# Side-chain requirements of an antibody interface with a DUF4258 protein

## The target and its site

The target was a DUF4258 domain-containing protein from Planctomycetota, possibly a single domain of the full protein. The site comprised a largely hydrophobic patch of β-strands and adjoining loops, and the binder was an antibody Fv. All structures and binding outcomes described here were computed rather than measured.

Target sequence: MNLHDALIDWDEPDDENSNTGHIAEHGLTPDEVESALFDGDTTFDVSDSSGRPIAFGKTVTGRFIAIVFEVLNIADPLIVRPITAYEVSEPRK

Starting design: VH: QVQLQESGPGLVEPSGTLSLTCAVSGGSIIDKDVWTWVRQTPGTGLEWIGEIFVGFFALYNPSLKSRVTISVDKSKNQFSLKLSSVIAADTAAYYCARTERSPIYKEYWGQGTLVTVSS VL: DIQMTQSPSSLSASVGDRVSITCRASQNINNYLNWYQQKPGKAPKLLINAASKLQSGVPSRVSGSGSGTDFTLTISSLQSEDFATYYCQQSSGNSVTFGQGTKVEIK

Here is the predicted structure of the unmutated complex.
């Protein structure tokens, strides 16, 4: 399962509070986050604490990550914005 | 020619559960589609209830989210709405809708079904 | 929570008139706005998505404009089939909100 046809909204890297900066604090790049969001085995849920969507997927670089994101446009085009992402333990089996 | 048909009880007792099914014909429910419930009253107009990104997750109107569930049954080619603890204000025409994003953005709507909450 | 306010609530017009309906969002929604037409006893019909993109089969006399907080639907020369209720809908964020509707009636 993946986010077919979604556009991913990334801030300019030089913005002080950019989402690119937030994921870089966890050692992740936009390409890694996108690869996990679009991976066919990625699962989706809603965060209990924030009510925001969260994805759990593997990057092309072999890392299993959680991605907290928000929906900027729920219609056309579907636009999602990663807020933060970080490596987590992959469930076995 | 995708067609949508809402069905369910037209009368629900207060505090009960409103249950509707949207049957899909002329096409299959597939993972990249988005399926929506909307309701309408003369007093409140159109109100989005929520939608499910098939194979992903559902999003709900914050005012209803504690009482609402949207689910999909691909084997029956149906999706459904459950709204618990209903009150008179939940009396409305209920519509199901399908959003198709590729190759072009299109919406398909059911014809609507009236549900009355009354004792 | 984003509120959508349509103006006017209703209008009376004749065939051939130019009519405009406005929709104001309580905050910036970029161009994440749709317009719908609804006739009595029927489901809403999508006319315009993304503020200005006409749906297939919608006549060119119908147009949408605006971005940010202020949006306009215009029918340049009203026809008999255009008498209906029109709704704007915003899709910004995790939820969807409709305007209260504008009824276009024959004068």
């Amino acid at each position: 399962m993946n986010l077919h046809d979604a556009l991913i909204d990334w801030d300019e890297p030089d913005d002080e509070n950019s989402n690119t900066g937030h994921i870089a604090e966890h050692g992740l790049t936009p390409d890694e986050v996108e690869s996990a969001l679009f991976d066919g085995d990625t699962t989706f849920d809603v965060s209990d604490s924030s009510g925001r969507p969260i994805a759990f997927g593997k990057t092309v670089t072999g890392r299993f990550i959680a991605i907290v994101f928000e929906v900027l446009n729920i219609a056309d085009p579907l636009i999602v914005r990663p807020i933060t992402a970080y490596e987590v333990s992959e469930p076995r089996k | 020619q995708v067609q949508l048909q809402e069905s369910g009880p037209g009368l629900v007792e207060p505090s009960g559960t409103l249950s509707l099914t949207c049957a899909v014909s002329g096409g299959s429910i597939i993972d990249k589609d988005v399926w929506t419930w909307v309701r309408q009253t003369p007093g409140t107009g159109l109100e989005w209830i929520g939608e499910i990104f098939v194979g992903f997750f559902a999003l709900y109107n914050p005012s209803l989210k504690s009482r609402v569930t949207i689910s999909v049954d691909k084997s029956k080619n149906q999706f459904s709405l459950k709204l618990s603890s209903v009150i008179a204000a939940d009396t409305a025409a209920y519509y199901c809708a399908r959003t198709e994003r590729s190759p072009i953005y299109k919406e398909y709507w059911g014809q609507g079904t009236l549900v009355t909450v009354s004792s | 929570d984003i509120q959508m306010t349509q103006s006017p609530s209703s209008l009376s017009a004749s065939v051939g008139d130019r009519v405009s309906i406005t929709c104001r969002a309580s905050q910036n929604i970029n161009n994440y706005l749709n317009w719908y037409q609804q006739k009595p006893g029927k489901a809403p019909k999508l006319l315009i998505n993304a503020a200005s993109k006409l749906q297939s089969g919608v006549p060119s006399r119908v147009s949408g404009s605006g971005s940010g907080t202020d949006f306009t639907l215009t029918i340049s020369s009203l026809q008999s089939e255009d008498f209906a209720t029109y709704y704007c809908q915003q899709s910004s964020g995790n939820s969807v909100t409709f305007g209260q509707g504008t009824k276009v009636e024959i004068k």

Residues were numbered sequentially along each chain, not by an antibody scheme. Each round was built on, and compared with, the running best.

## The strand contacts and the hydrophobic face

The first round introduced light-chain G93→Y in CDR-L3, where the glycine had formed a backbone hydrogen bond with target L72. The substitution merited attention because it improved predicted binding, and it was carried forward. The tyrosine kept that bond, added another to target V71 and packed against L72. Heavy-chain F57 also gained target V46 and V71, and heavy-chain L59 gained V71. A less flexible residue probably steadied the loop against the target strand.

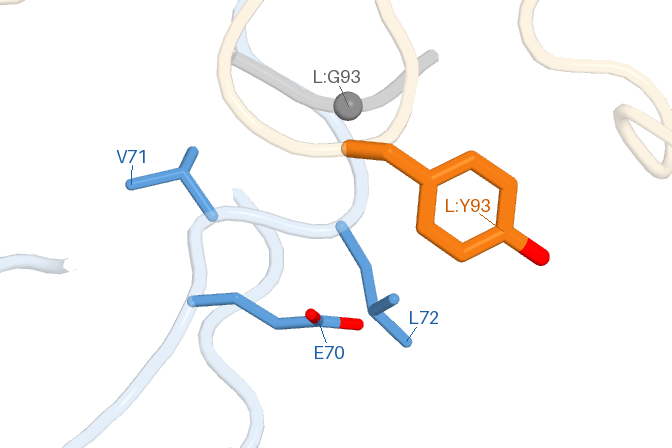
Light-chain G93→Y beside target E70, V71 and L72, with the old side chain gray, the new one orange and target residues blue. In every panel, a dashed line is a polar contact in that particular model; a bond that most other predictions lack is treated as absent in the text.

The second round concerned heavy-chain F56→Q in CDR-H2, whose phenylalanine lay against target M1, L3 and F44. Predicted binding was essentially unchanged, and the running best stood. Glutamine reached the same residues, suggesting that this contact did not require an aromatic ring.

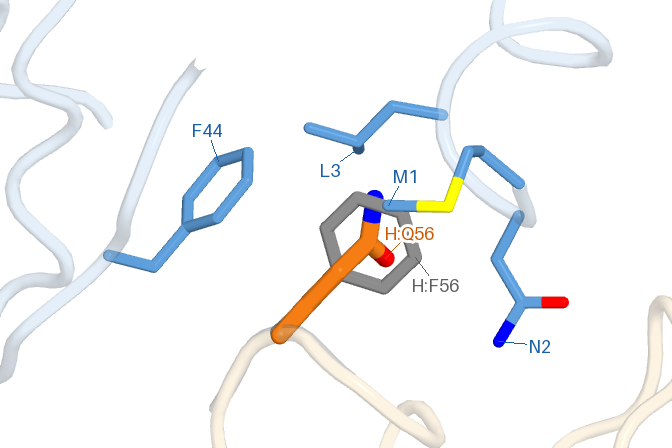
Heavy-chain F56→Q with target M1, L3 and F44.

Round three combined heavy-chain E51→D, G55→R and L59→F, all in CDR-H2. E51 had grazed target I74, G55 had no persistent contact, and L59 had packed against target P53, V71 and I74. Applied to the running best, the set disfavored predicted binding and was dropped. R55 hydrogen-bonded to the backbone of target G40, but F59 no longer reached I74. Heavy-chain F57 lost target V46 and V71, and light-chain N94 lost E70. Disturbed hydrophobic packing may have outweighed the new bond, although no single substitution could be blamed.

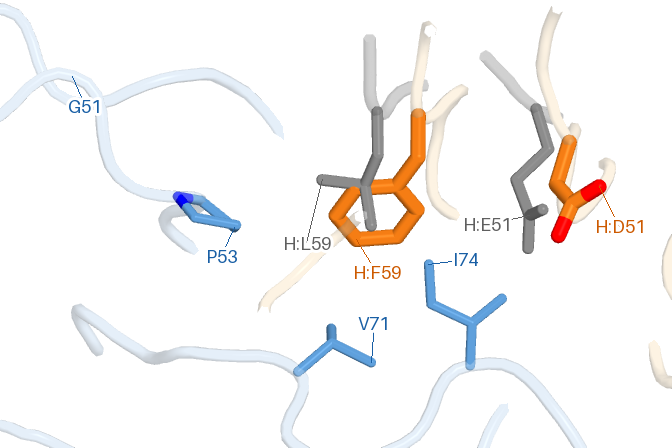
Heavy-chain L59→F and E51→D with target P53, V71 and I74.

Round four tested light-chain N94→Y in CDR-L3. The asparagine had packed against target E70 and bonded to the V71 backbone through both its main chain and its side chain. The substitution was notable for impairing predicted binding, and was not kept. Tyrosine added packing on target R52 and P53 and a bond to the F69 backbone, but forfeited the side-chain bond to V71. One well-placed amide apparently counted for more than a broader contact.

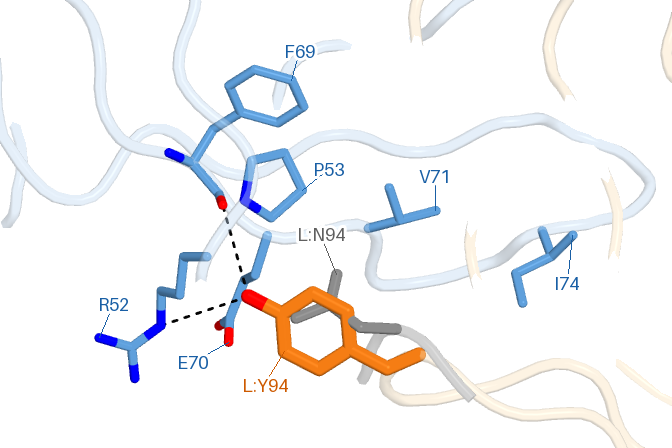
Light-chain N94→Y with target R52, P53, F69, E70 and V71.

The next round turned to heavy-chain D33→N, at a CDR-H1 position without steady target contact. Modelled binding stayed about the same, as did the running best. The asparagine also made no lasting contact, so the charge seemed to matter little, although a hydrogen bond appeared elsewhere between light-chain N49 and target D76.

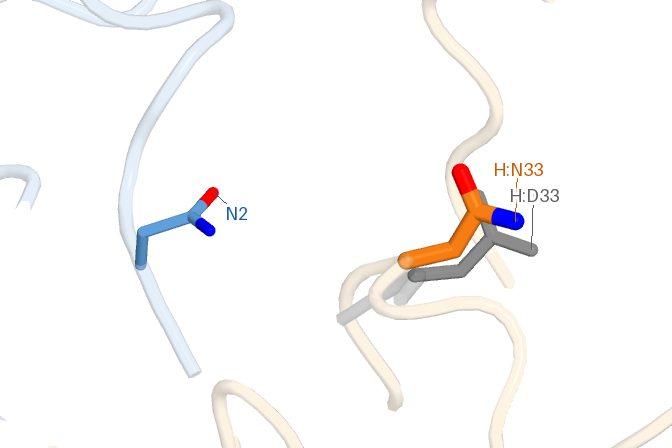
Heavy-chain D33→N near target N2.

Round six introduced light-chain N94→R, again replacing the asparagine that met target E70 and V71. Applied to the running best, it weakened predicted binding and was discarded. Arginine formed a salt bridge with E70 but placed its positive charge near target R52. Like tyrosine, it lost the side-chain bond to V71, which pointed to that bond as the common cause.

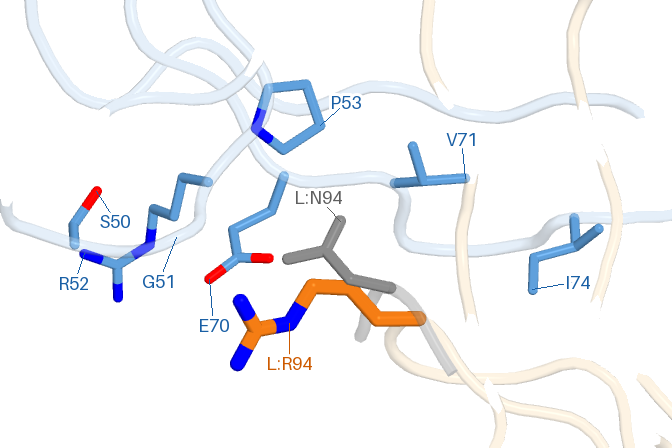
Light-chain N94→R with target R52, E70 and V71.

## CDR-H3 and the I74–L78 loop

Round seven made heavy-chain R101→N in CDR-H3. The arginine had hydrogen-bonded to the backbone of target I74 and A75 and packed against L78. The substitution was of interest because it reduced predicted binding, and it was set aside. Asparagine touched A75 and bonded to the D76 backbone instead, while heavy-chain F53 lost target L78 and heavy-chain L59 lost V71 and I74. The side chain was probably too short to bridge I74 and L78.

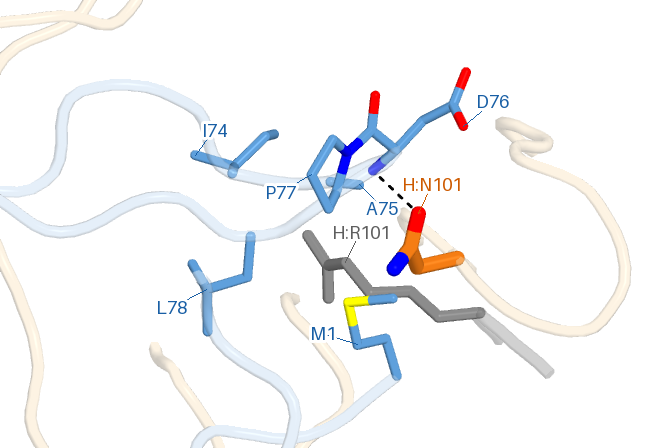
Heavy-chain R101→N with target I74, A75, D76 and L78.

Round eight considered heavy-chain R101→Y, replacing the same link to target I74, A75 and L78. It helped predicted binding and entered the running best. Tyrosine retained the bond to the I74 backbone and packed against both A75 and L78, while light-chain N49 and K53 gained a hydrogen bond and a salt bridge, respectively, with target D76. The position thus seemed to reward reach and a hydrogen-bond donor, with a ring suiting the nonpolar surroundings better than a charge.

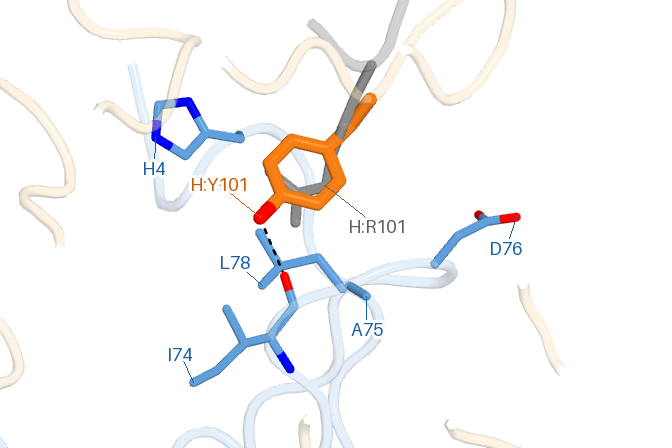
Heavy-chain R101→Y with target I74, A75 and L78.

## The light chain around N73 and I74

Round nine joined heavy-chain G55→L with light-chain Y32→R and S91→R. G55 had only brushed target F44, whereas Y32, in CDR-L1, packed against target N73 and I79. S91, in CDR-L3, hydrogen-bonded to N73 and paired its backbone with I74. Applied to the running best, the combination strongly disfavored predicted binding and was rejected. No reliable complex emerged, so new contacts could not be assigned. Two long cations may have crowded the region around N73, but their effects were not separated from that of L55.

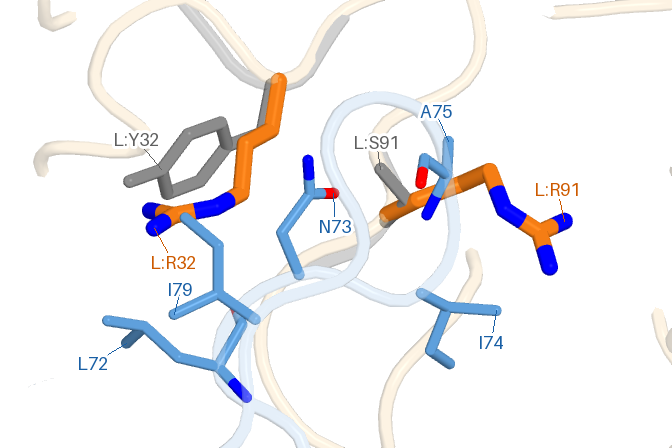
Light-chain Y32→R and S91→R, laid onto the earlier design's pose, with target N73, I74 and I79.

Round ten examined light-chain Y32→G alone, removing the ring that rested on target N73 and I79. It was instructive because predicted binding fell sharply, and it was not retained. The Fv could no longer be placed with confidence, which suggested that the ring provided essential support.

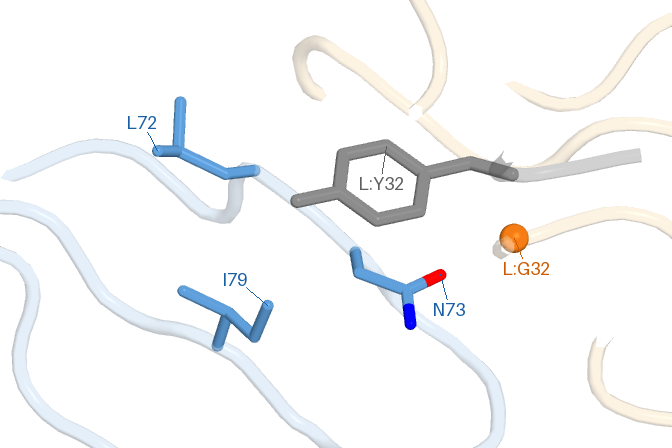
Light-chain Y32→G with target L72, N73 and I79.

The following round addressed light-chain S95→R in CDR-L3, where serine scarcely reached target I74. Predicted binding hardly moved, and the running best was unchanged. Arginine made equally marginal contact, consistent with a side chain lying mostly outside the interface.

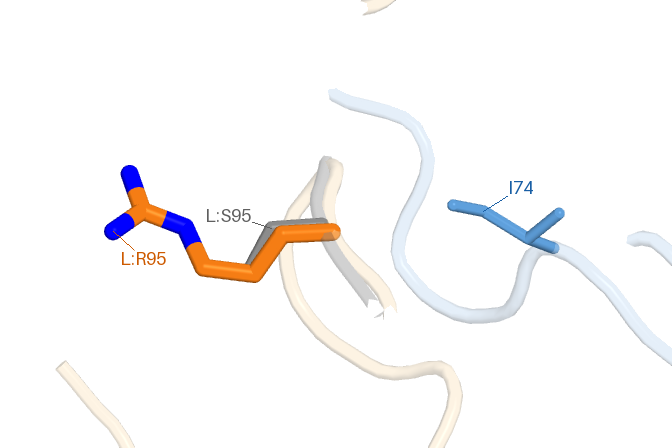
Light-chain S95→R beside target I74.

Round twelve paired heavy-chain Y105→W with light-chain S91→Y. Y105, in CDR-H3, had packed against target A75 and D76, while S91 bonded to N73 and I74. Applied to the running best, the pair was highly unfavorable for predicted binding and was abandoned. No dependable arrangement was found. Both substitutions added bulk against the same loop, and either could have obstructed it.

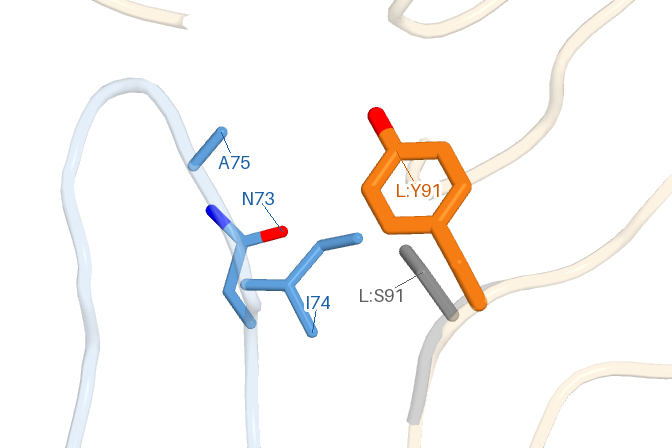
Light-chain S91→Y with target N73, I74 and A75.

Round thirteen combined heavy-chain D33→L with light-chain N94→Y. In the running best, D33 had a backbone hydrogen bond with target H4, and N94 still met E70 and V71. The pair deserved note for impairing predicted binding, and was dropped. L33 made no steady contact, and Y94 packed against E70 and V71 without either hydrogen bond. Light-chain Y93 also lost its bond to V71. This agreed with the earlier results at position 94, although L33 may have contributed.

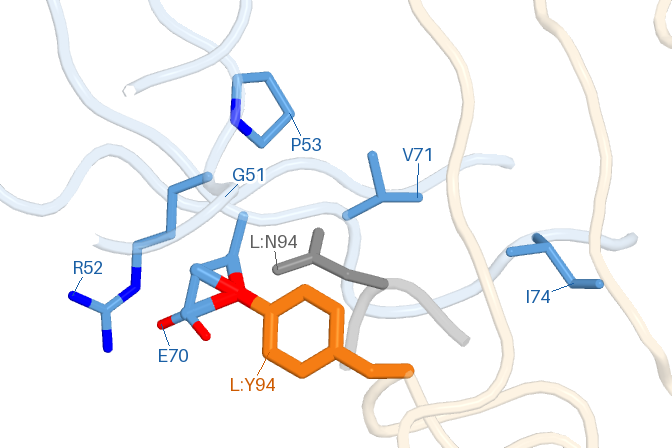
Light-chain N94→Y with target E70, V71 and I74.

Round fourteen brought together heavy-chain K32→R, light-chain S91→R and the light-chain reversion Y93→G. K32, in CDR-H1, had a backbone bond with target H4, S91 held N73 and I74, and Y93 paired with V71 and L72. The set severely hurt predicted binding and was discarded. The complex was too uncertain to interpret. It undid an earlier gain and again enlarged position 91, a feature shared by rounds nine and twelve but never tested alone.

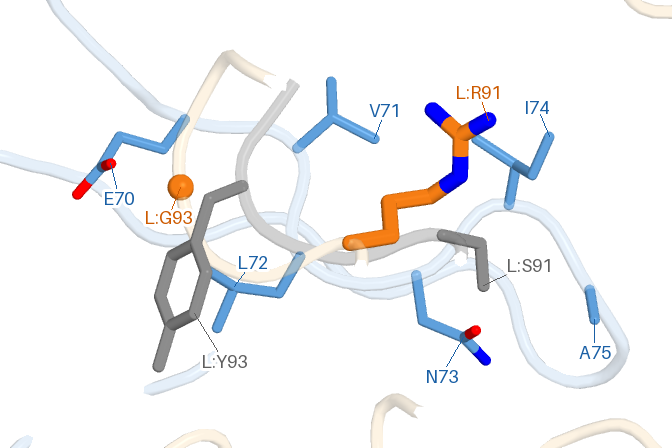
Light-chain S91→R and Y93→G with target V71, L72, N73 and I74.

Round fifteen coupled heavy-chain E51→R with light-chain N94→S, replacing a slight contact with target I74 and the contacts with E70 and V71. Applied to the running best, these greatly weakened predicted binding and were not kept. Again no credible complex was obtained. Serine may have been too short to reproduce the amide's bond, and the charge reversal near I74 may also have been disruptive.

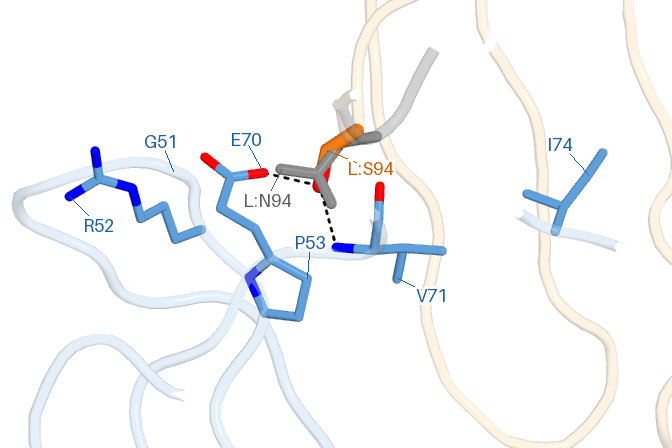
Light-chain N94→S with target E70, V71 and I74.

## The interface rim and the target's amino terminus

Round sixteen combined heavy-chain W35→L, in CDR-H1, with light-chain S95→R. W35 had no stable target contact, and S95 only grazed target I74. The pair was noteworthy for improving predicted binding, and both were carried forward. Neither new residue gained a contact. Elsewhere, light-chain Y32 gained target L72 and light-chain N49 shifted its bond to the D76 backbone, while heavy-chain Y101 lost A75 and light-chain Y93 lost its bond to L72. Because S95→R alone had been neutral, W35→L was implicated, by itself or in concert with it. The contacts did not explain the gain.

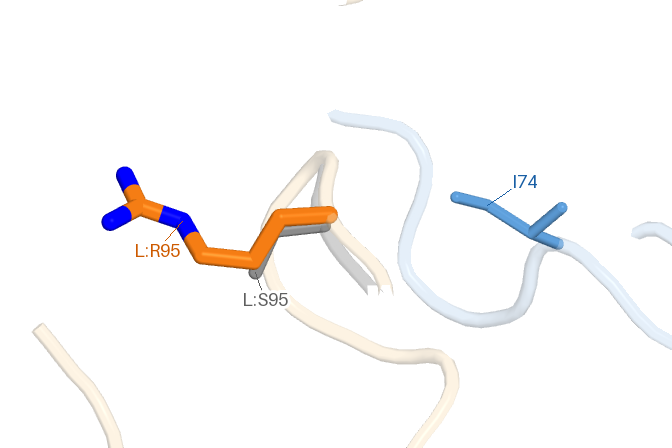
Light-chain S95→R near target I74.

Round seventeen introduced heavy-chain K32→A and F56→L with light-chain N34→D in CDR-L1. K32 had barely reached target N2, F56 packed against M1, L3 and F44, and N34 skirted A75. The set helped predicted binding and was adopted. L56 preserved the phenylalanine's contacts, while A32 and D34 remained marginal. Heavy-chain D33 and F53 now packed against target M1, and heavy-chain V54 formed a backbone bond with it, although heavy-chain K65 lost a bond to target D48. Smaller side chains may have let the target's amino terminus settle closer, but the credit could not be apportioned.

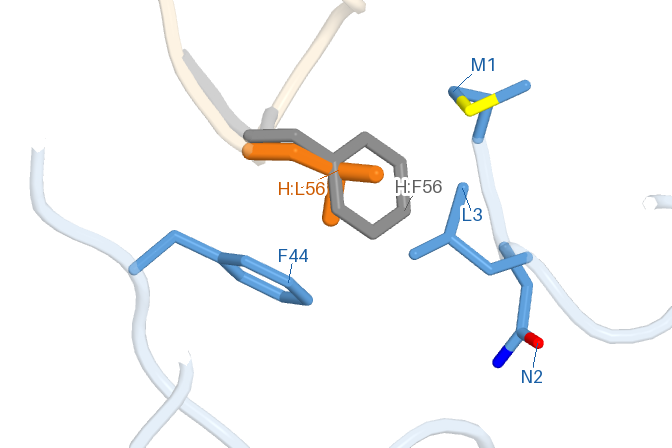
Heavy-chain F56→L with target M1, L3 and F44.

## What the target wants from a binder

The design from round seventeen was the best overall, with a confidently modelled interface and far better predicted binding than the starting design. It carried heavy-chain K32→A, W35→L, F56→L and R101→Y, and light-chain N34→D, G93→Y and S95→R.

Final design: VH: QVQLQESGPGLVEPSGTLSLTCAVSGGSIIDADVLTWVRQTPGTGLEWIGEIFVGLFALYNPSLKSRVTISVDKSKNQFSLKLSSVIAADTAAYYCARTEYSPIYKEYWGQGTLVTVSS VL: DIQMTQSPSSLSASVGDRVSITCRASQNINNYLDWYQQKPGKAPKLLINAASKLQSGVPSRVSGSGSGTDFTLTISSLQSEDFATYYCQQSSYNRVTFGQGTKVEIK

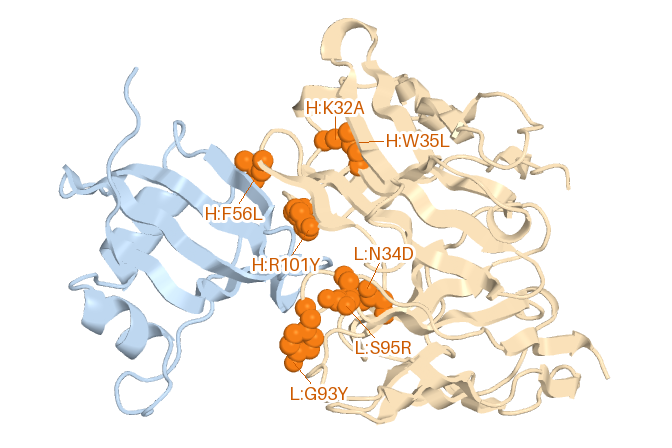
The whole final complex, with the target pale blue, the binder pale orange and side chains that differ from the start as orange spheres.

The predictions favored a CDR-L3 that paired its backbone with the target's V71–I74 segment. On the light chain, this meant tyrosine over glycine at 93, asparagine at 94 to bond with the V71 backbone, and probably a small polar residue at 91 for N73. The ring of light-chain Y32 was needed over target N73 and I79.

On the heavy chain, the predictions favored tyrosine at 101, bonding to target I74 while covering L78. F57 and L59 supplied nonpolar cover for the face formed by target F44, V46, P53, F69 and V71, though neither was varied alone. Position 56 tolerated non-aromatic side chains against target M1, L3 and F44. Target D76 was met by heavy-chain Y105 and light-chain N49 and K53.

The predictions argued against removing the ring at light-chain 32, shortening heavy-chain 101 to asparagine, or trading light-chain N94 for a larger residue, even one offering extra packing or a salt bridge. Bulk at light-chain 91 was also suspect, on the evidence of combined substitutions only.